Q: The target is an HTH cro/C1-type domain-containing protein: MAMKNSIRVQRAIKNITQAELASLVNVSRQTINTMESGKYIPSTVLSLKIAAIFGVSVEQVFELEEGD

The starting antibody Fv, with heavy (HC) and light (LC) chains each numbered sequentially, is: VH: QVQLVQSGAEVKKPGASVKVSCKASGYTFTRYSIEWVRQAPRQGLEWMGEIFGKDGNTRLNQKFKDRVTMTRDTSTSTVYMELSSLRSEDTAVYYCAREGVYGGFDYWGQGTLVTVSS VL: DIVMTQTPLSLSVTPGQPASISCRSSQSLLVSKNTSYLYWYLHKPGQPPQLLIYEASNRFSGVPDRFSGSGSGTDFTLKISRVEAEDVGVYYCMQSYETPFTFGGGTKVEIK

The two are predicted to dock like this:
Amino acid sequence: MAMKNSIRVQRAIKNITQAELASLVNVSRQTINTMESGKYIPSTVLSLKIAAIFGVSVEQVFELEEGD
Amino acid sequence: QVQLVQSGAEVKKPGASVKVSCKASGYTFTRYSIEWVRQAPRQGLEWMGEIFGKDGNTRLNQKFKDRVTMTRDTSTSTVYMELSSLRSEDTAVYYCAREGVYGGFDYWGQGTLVTVSS
Amino acid sequence: DIVMTQTPLSLSVTPGQPASISCRSSQSLLVSKNTSYLYWYLHKPGQPPQLLIYEASNRFSGVPDRFSGSGSGTDFTLKISRVEAEDVGVYYCMQSYETPFTFGGGTKVEIK
């Protein structure tokens, strides 16, 4: 079961496209897309970088699912 | 008032290349991607690829990868799409469009008719 | 590539009557519980396409509320509660879940 995330919601709040987020955290746009769909679980470092871009705690972006 | 203004219609012979421009205004060019979509006569819409305004990175439809080049000029907020080795089936209206934050293509250029006469 | 299948190919609608257009994807477009990367466009003659619905069910700015989108995953519907003369054109669904982005074949809507 993949970890739940609110990346799409958080970047909409900040008015940030997938391409811009990818640039800000130095990953490919495909990486952002697969994270949003739950097909890729980011590293702790990447998760913290993403949360920092959004100005929120990492727990506001990522949440464990039952069975993690 | 987001606006995308494209270059004018082109008539080309088979084997030539065409370069269509798309000038953006009314938003921060470097924060968005520009998409290229074409429509051949009496056909549907076909996505060709995209380019991100900030760094110029592209994602291309594999169908066109060997023939299409996309570039941008941040100083003029302009994107260019060049299609080489033209064939009669490349006759189409070519559109640029901006990808919005929620995905999807929220603002479109007026279209550029490219006619390839055989 | 994700194949997008639209039905019907054309609709002839009496003014003021409802219309419904179906779009089916060859794989799920779901990115979260309530979010599918499915978009609806209207292509009127002589104009560029215009965005109507983003993420399956949200009306884009300036789109009249007689347009509504529904569906999730693989099956999507665009409804027009009362068709007006200005709604004539070809309607396309599109997915932006993965590249290449792909469109449905289009549904032509006419007034009879």

A: All structures and binding changes here are computed predictions, not measurements.

Q: The first candidate is HC K54→L/LC Y97→F. HC K54 grazes target S23, while LC Y97 touches target S37 and hydrogen-bonds to N33 and K39. What happens to binding?

A: It likely goes down, so the start remains the template. No reliable pose emerges. Losing the hydroxyl that can bond to target K39 may matter, but either mutation could be responsible.

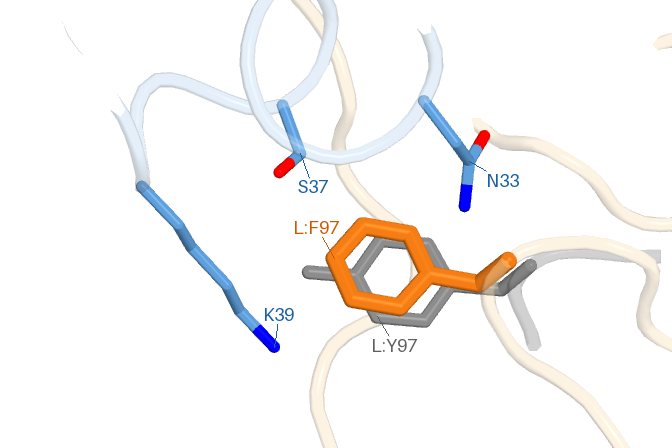
LC Y97→F near target N33, S37 and K39, with the old side chain gray, the new one orange and target residues blue. The close-ups each come from a single predicted structure, whose polar contacts are dashed; the text goes by what most predictions agree on, which may be fewer bonds.

Q: HC V101 touches target A12, N15 and I16, with a backbone hydrogen bond to R11. HC Y102 rests against target R8 and A12. Verdict on HC V101→N/Y102→F?

A: Highly detrimental, by prediction, with no dependable pose. Polar asparagine may suit valine's packing site poorly, though the two effects cannot be separated.

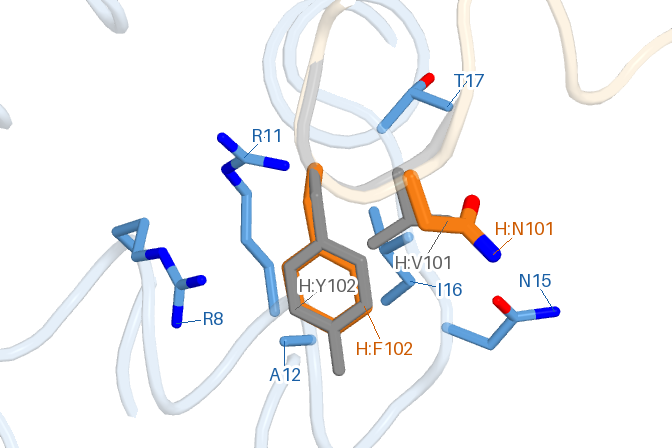
HC V101→N/Y102→F overlaid on the template's pose, near target R8, R11, A12, N15 and I16.

Q: LC V31 grazes target E36 and S37, and LC Y37 hydrogen-bonds to target E36. Does LC V31→I/Y37→R strengthen binding?

A: Yes, stronger binding is predicted, and this becomes the template. LC I31 packs against target S37, and LC R37 forms a salt bridge with target E36. Together these plausibly outweigh repulsion from nearby target R11.

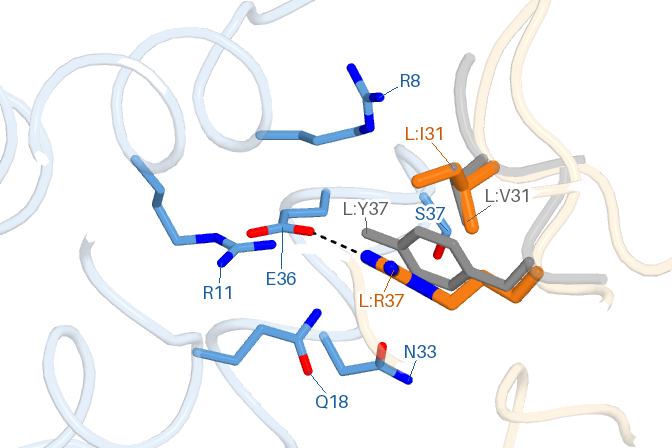
LC V31→I/Y37→R near target R11, E36 and S37.

Q: LC E55 forms a salt bridge with target R8. Is LC E55→H worse at binding than the template?

A: Yes, it is predicted to be far worse. The pose is uncertain, but a mostly neutral histidine presumably cannot replace the negative charge.

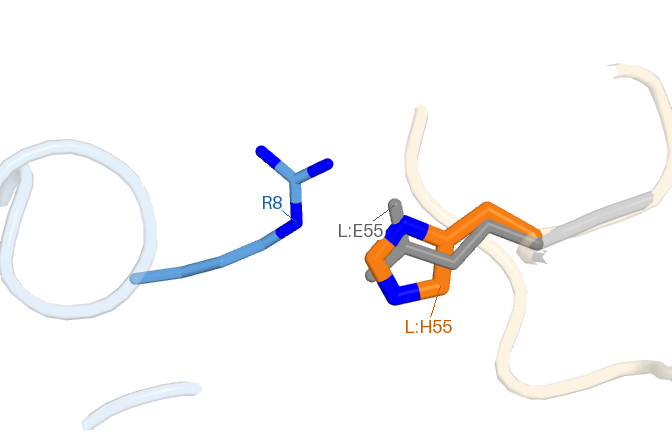
LC E55→H overlaid on the template's pose, beside target R8.

Q: HC V101 sits against target A12, N15 and I16. Assess whether HC V101→Y damages binding.

A: It does; modelled binding suffers greatly, and no clear pose results. The ring is probably too bulky for this spot.

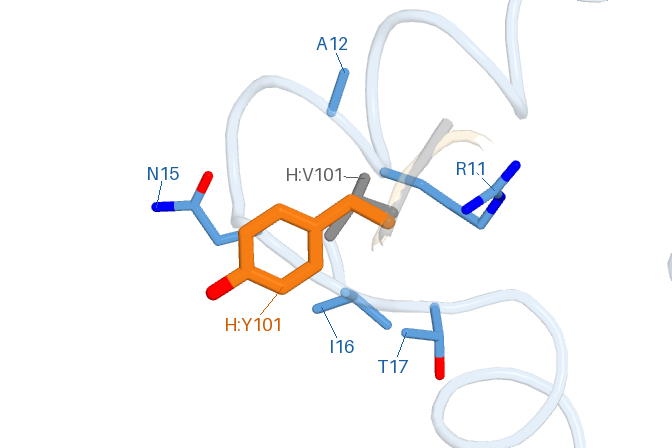
HC V101→Y among target R11, A12, N15, I16 and T17.

Q: In this template HC Y32 hydrogen-bonds to target N15 and touches T17, while HC D55 brushes target S23. What happens with HC Y32→T/D55→I?

A: Binding likely drops sharply. Lost tyrosine contacts or the exchange of a charge for a hydrophobic group could contribute, but there is no trustworthy pose to consult.

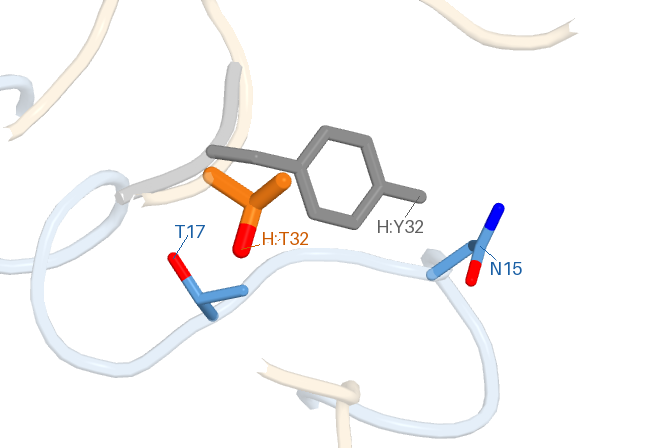
HC Y32→T beside target N15 and T17.

Q: HC R31 forms a salt bridge with target E20 and hydrogen-bonds to N15 and T17. HC F52 lies against target A19 and E20. Verdict on HC R31→H/F52→N?

A: Strongly detrimental in the prediction, with the pose unresolved. Giving up both a charge pair and aromatic packing is the likely cost.

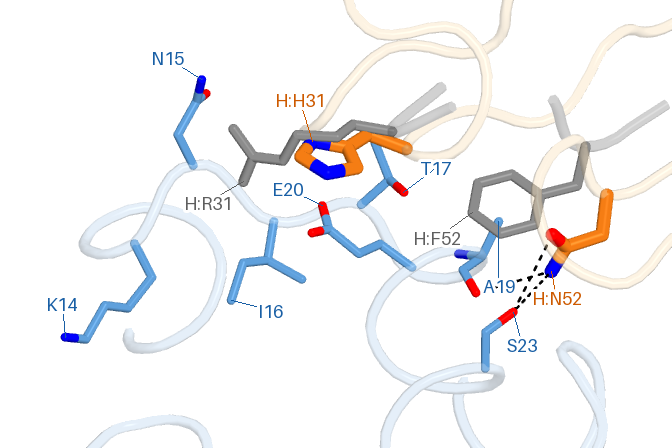
HC R31→H/F52→N near target N15, T17, A19 and E20.

Q: HC E50 pairs with target R29, and LC Y97 hydrogen-bonds to target N33 and K39. Does HC E50→V/LC Y97→H bring stronger binding?

A: No, predicted binding weakens greatly, leaving no reliable pose. Removing an acid beside target R29 is a plausible cause, though the histidine may also hurt.

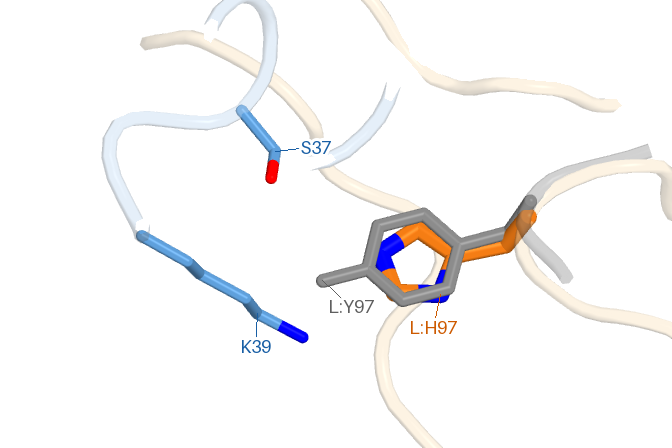
LC Y97→H overlaid on the template's pose, near target S37 and K39.

Q: HC T30 has no lasting target contact, and LC R37 pairs with target E36. Is HC T30→I/LC R37→Y worse than the template?

A: Yes, it is computed to be worse. The restored tyrosine makes a hydrogen bond to target E36 in place of the salt bridge. Since HC I30 makes no lasting contact either, the lost charge pair is the likelier cause.

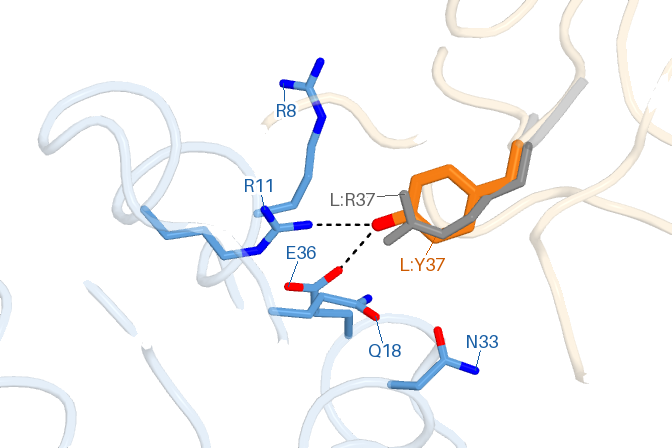
LC R37→Y near target R11, N33 and E36.

Q: HC E50 forms a salt bridge with target R29, and HC F52 touches target A19 and E20. Assess whether HC E50→D/F52→Y damages binding.

A: It doesn't; predicted binding improves, making this the template. HC D50 keeps the bridge, and HC Y52 lies against target A19 and S23. Target R29 gains hydrogen bonds to HC N57 while losing its bridge to HC E99. The shorter acid may let that arginine settle more favorably.

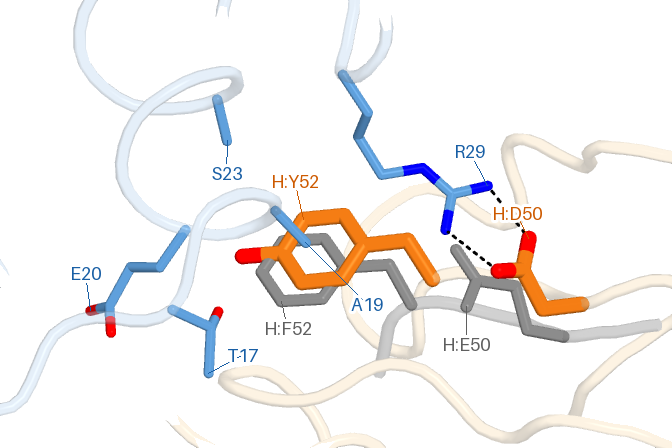
HC E50→D/F52→Y near target A19, E20, S23 and R29.

Q: HC D50 now pairs with target R29. What happens to binding with HC D50→E alone?

A: It likely goes down. Target R29 keeps this bridge and regains the one to HC E99, but loses its bonds to HC N57. With HC Y52 present, aspartate is favored, apparently for its length, since the charge is unchanged.

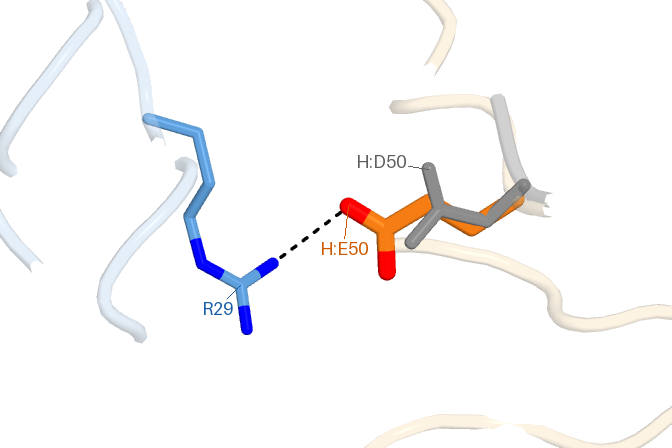
HC D50→E beside target R29.

Q: LC I31 touches target R8 and S37. Verdict on LC I31→L?

A: Detrimental, by prediction. Leucine keeps both contacts and adds target E36, so the contacts don't explain the decline.

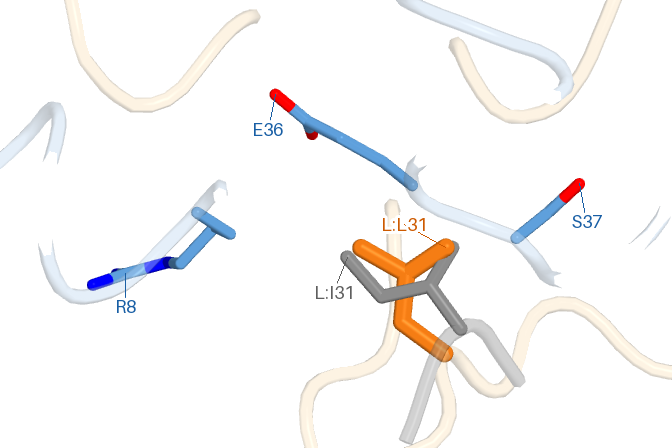
LC I31→L near target R8, E36 and S37.

Q: HC R31 bonds to target N15, T17 and E20, while HC V101 nestles against target A12, N15 and I16. Does HC R31→N/V101→I strengthen binding?

A: No, binding is expected to weaken. HC I101 keeps valine's contacts and adds target T17, but HC N31 loses the salt bridge to target E20 and the hydrogen bond to N15. Those losses may dominate, though neither mutation is isolated.

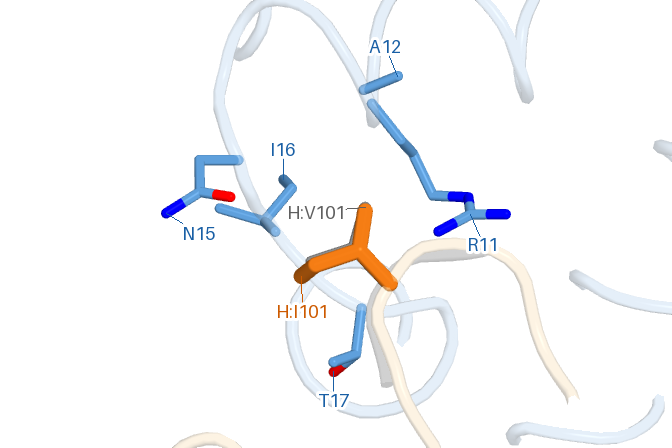
HC V101→I among target R11, A12, N15, I16 and T17.

Q: LC K33 makes no persistent target contact. Is LC K33→D worse at binding than the template?

A: No, it's predicted to be better and becomes the template. LC D33 packs against target R8 and forms a salt bridge with it, while LC S32 gains hydrogen bonds to the backbone of target N5 and E36. Reversing the charge probably suits the nearby arginine.

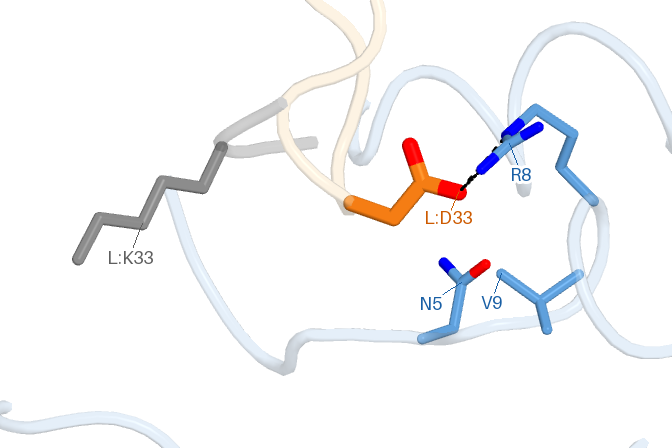
LC K33→D near target N5, R8 and V9, with the old binder overlaid on the new pose.

Q: HC Y32 rests on target T17. Assess whether HC Y32→N damages binding.

A: It doesn't; modelled binding is about level, and the template stays. HC N32 only skims target T17, while HC K54 gains a hydrogen bond to target S23. The ring seems dispensable here, so its loss alone may not explain the HC Y32→T/D55→I result.

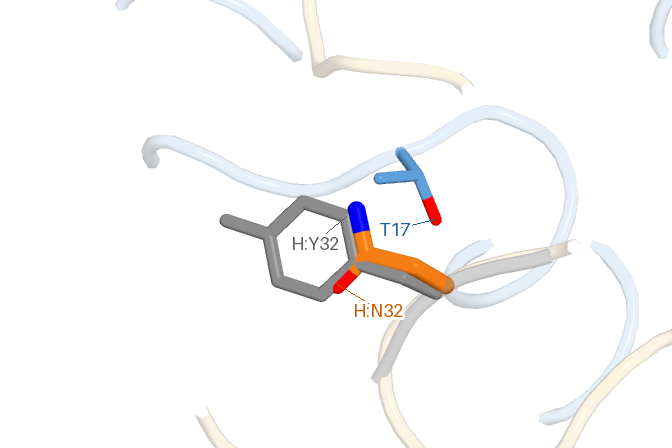
HC Y32→N beside target T17.

Q: HC E99 now only brushes target T17. What happens with HC E99→V?

A: Binding likely falls steeply, with no dependable pose. That faint contact doesn't explain it. The acid might support the loop's shape or the charge balance around target R29.

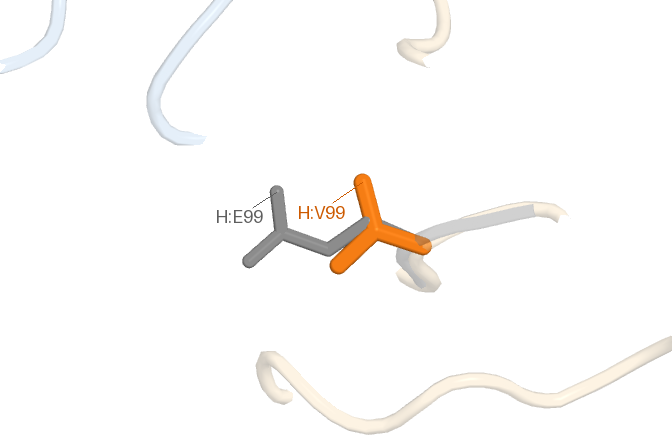
HC E99→V overlaid on the template's pose, with no target residue close enough to draw.

Q: LC S32 hydrogen-bonds to the backbone of target N5 and E36. Verdict on LC S32→N?

A: Neutral in the prediction, so the template stays. Asparagine keeps those bonds, adds one to the backbone of target M3, and touches K4 and G38. These extra loop contacts may only repay the cost of displacing water.

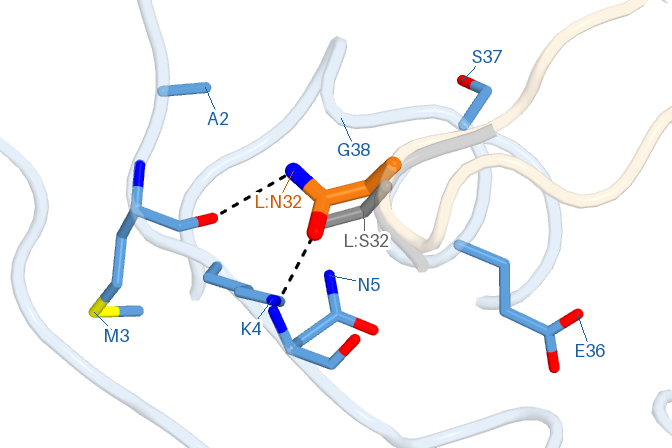
LC S32→N near target M3, K4, N5, E36 and G38.

Q: Which candidate ranks highest overall?

A: The one carrying HC E50→D/F52→Y and LC V31→I/K33→D/Y37→R. Its interface is confidently modelled, and its predicted binding is far better than the start's.

Its sequence is: VH: QVQLVQSGAEVKKPGASVKVSCKASGYTFTRYSIEWVRQAPRQGLEWMGDIYGKDGNTRLNQKFKDRVTMTRDTSTSTVYMELSSLRSEDTAVYYCAREGVYGGFDYWGQGTLVTVSS VL: DIVMTQTPLSLSVTPGQPASISCRSSQSLLISDNTSRLYWYLHKPGQPPQLLIYEASNRFSGVPDRFSGSGSGTDFTLKISRVEAEDVGVYYCMQSYETPFTFGGGTKVEIK

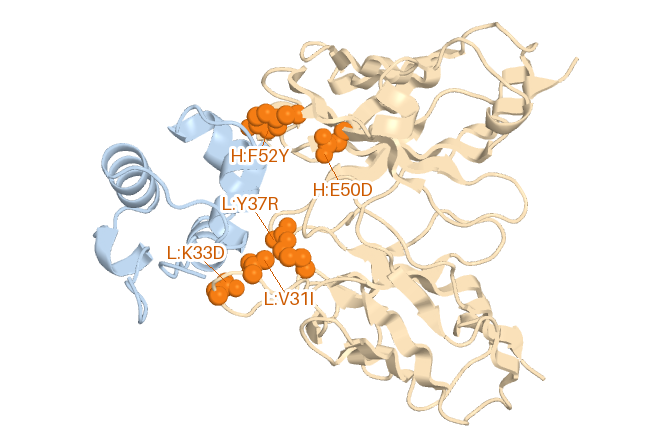
The whole final complex, with the target pale blue, the binder pale orange and side chains that differ from the start as orange spheres.

Q: What does this target want from a binder?

A: The predictions favor complementary charges: acids at LC 33 and LC 55 for target R8, the short acid HC D50 for target R29, and arginines at HC 31 and LC 37 for target E20 and E36, respectively. Support for both arginines comes from paired mutations.

For packing, they favor compact, nonpolar HC V101 against target N15 and I16, and isoleucine over leucine at LC 31. The best candidate also sets aromatic HC Y52 against target A19 and S23, and LC Y97 against target S37 and K39, though neither position is varied alone.

They argue against removing those charges, putting a bulky ring at HC 101, or replacing HC E99 with valine despite its sparse contact. Extra contacts alone do not ensure better predicted binding.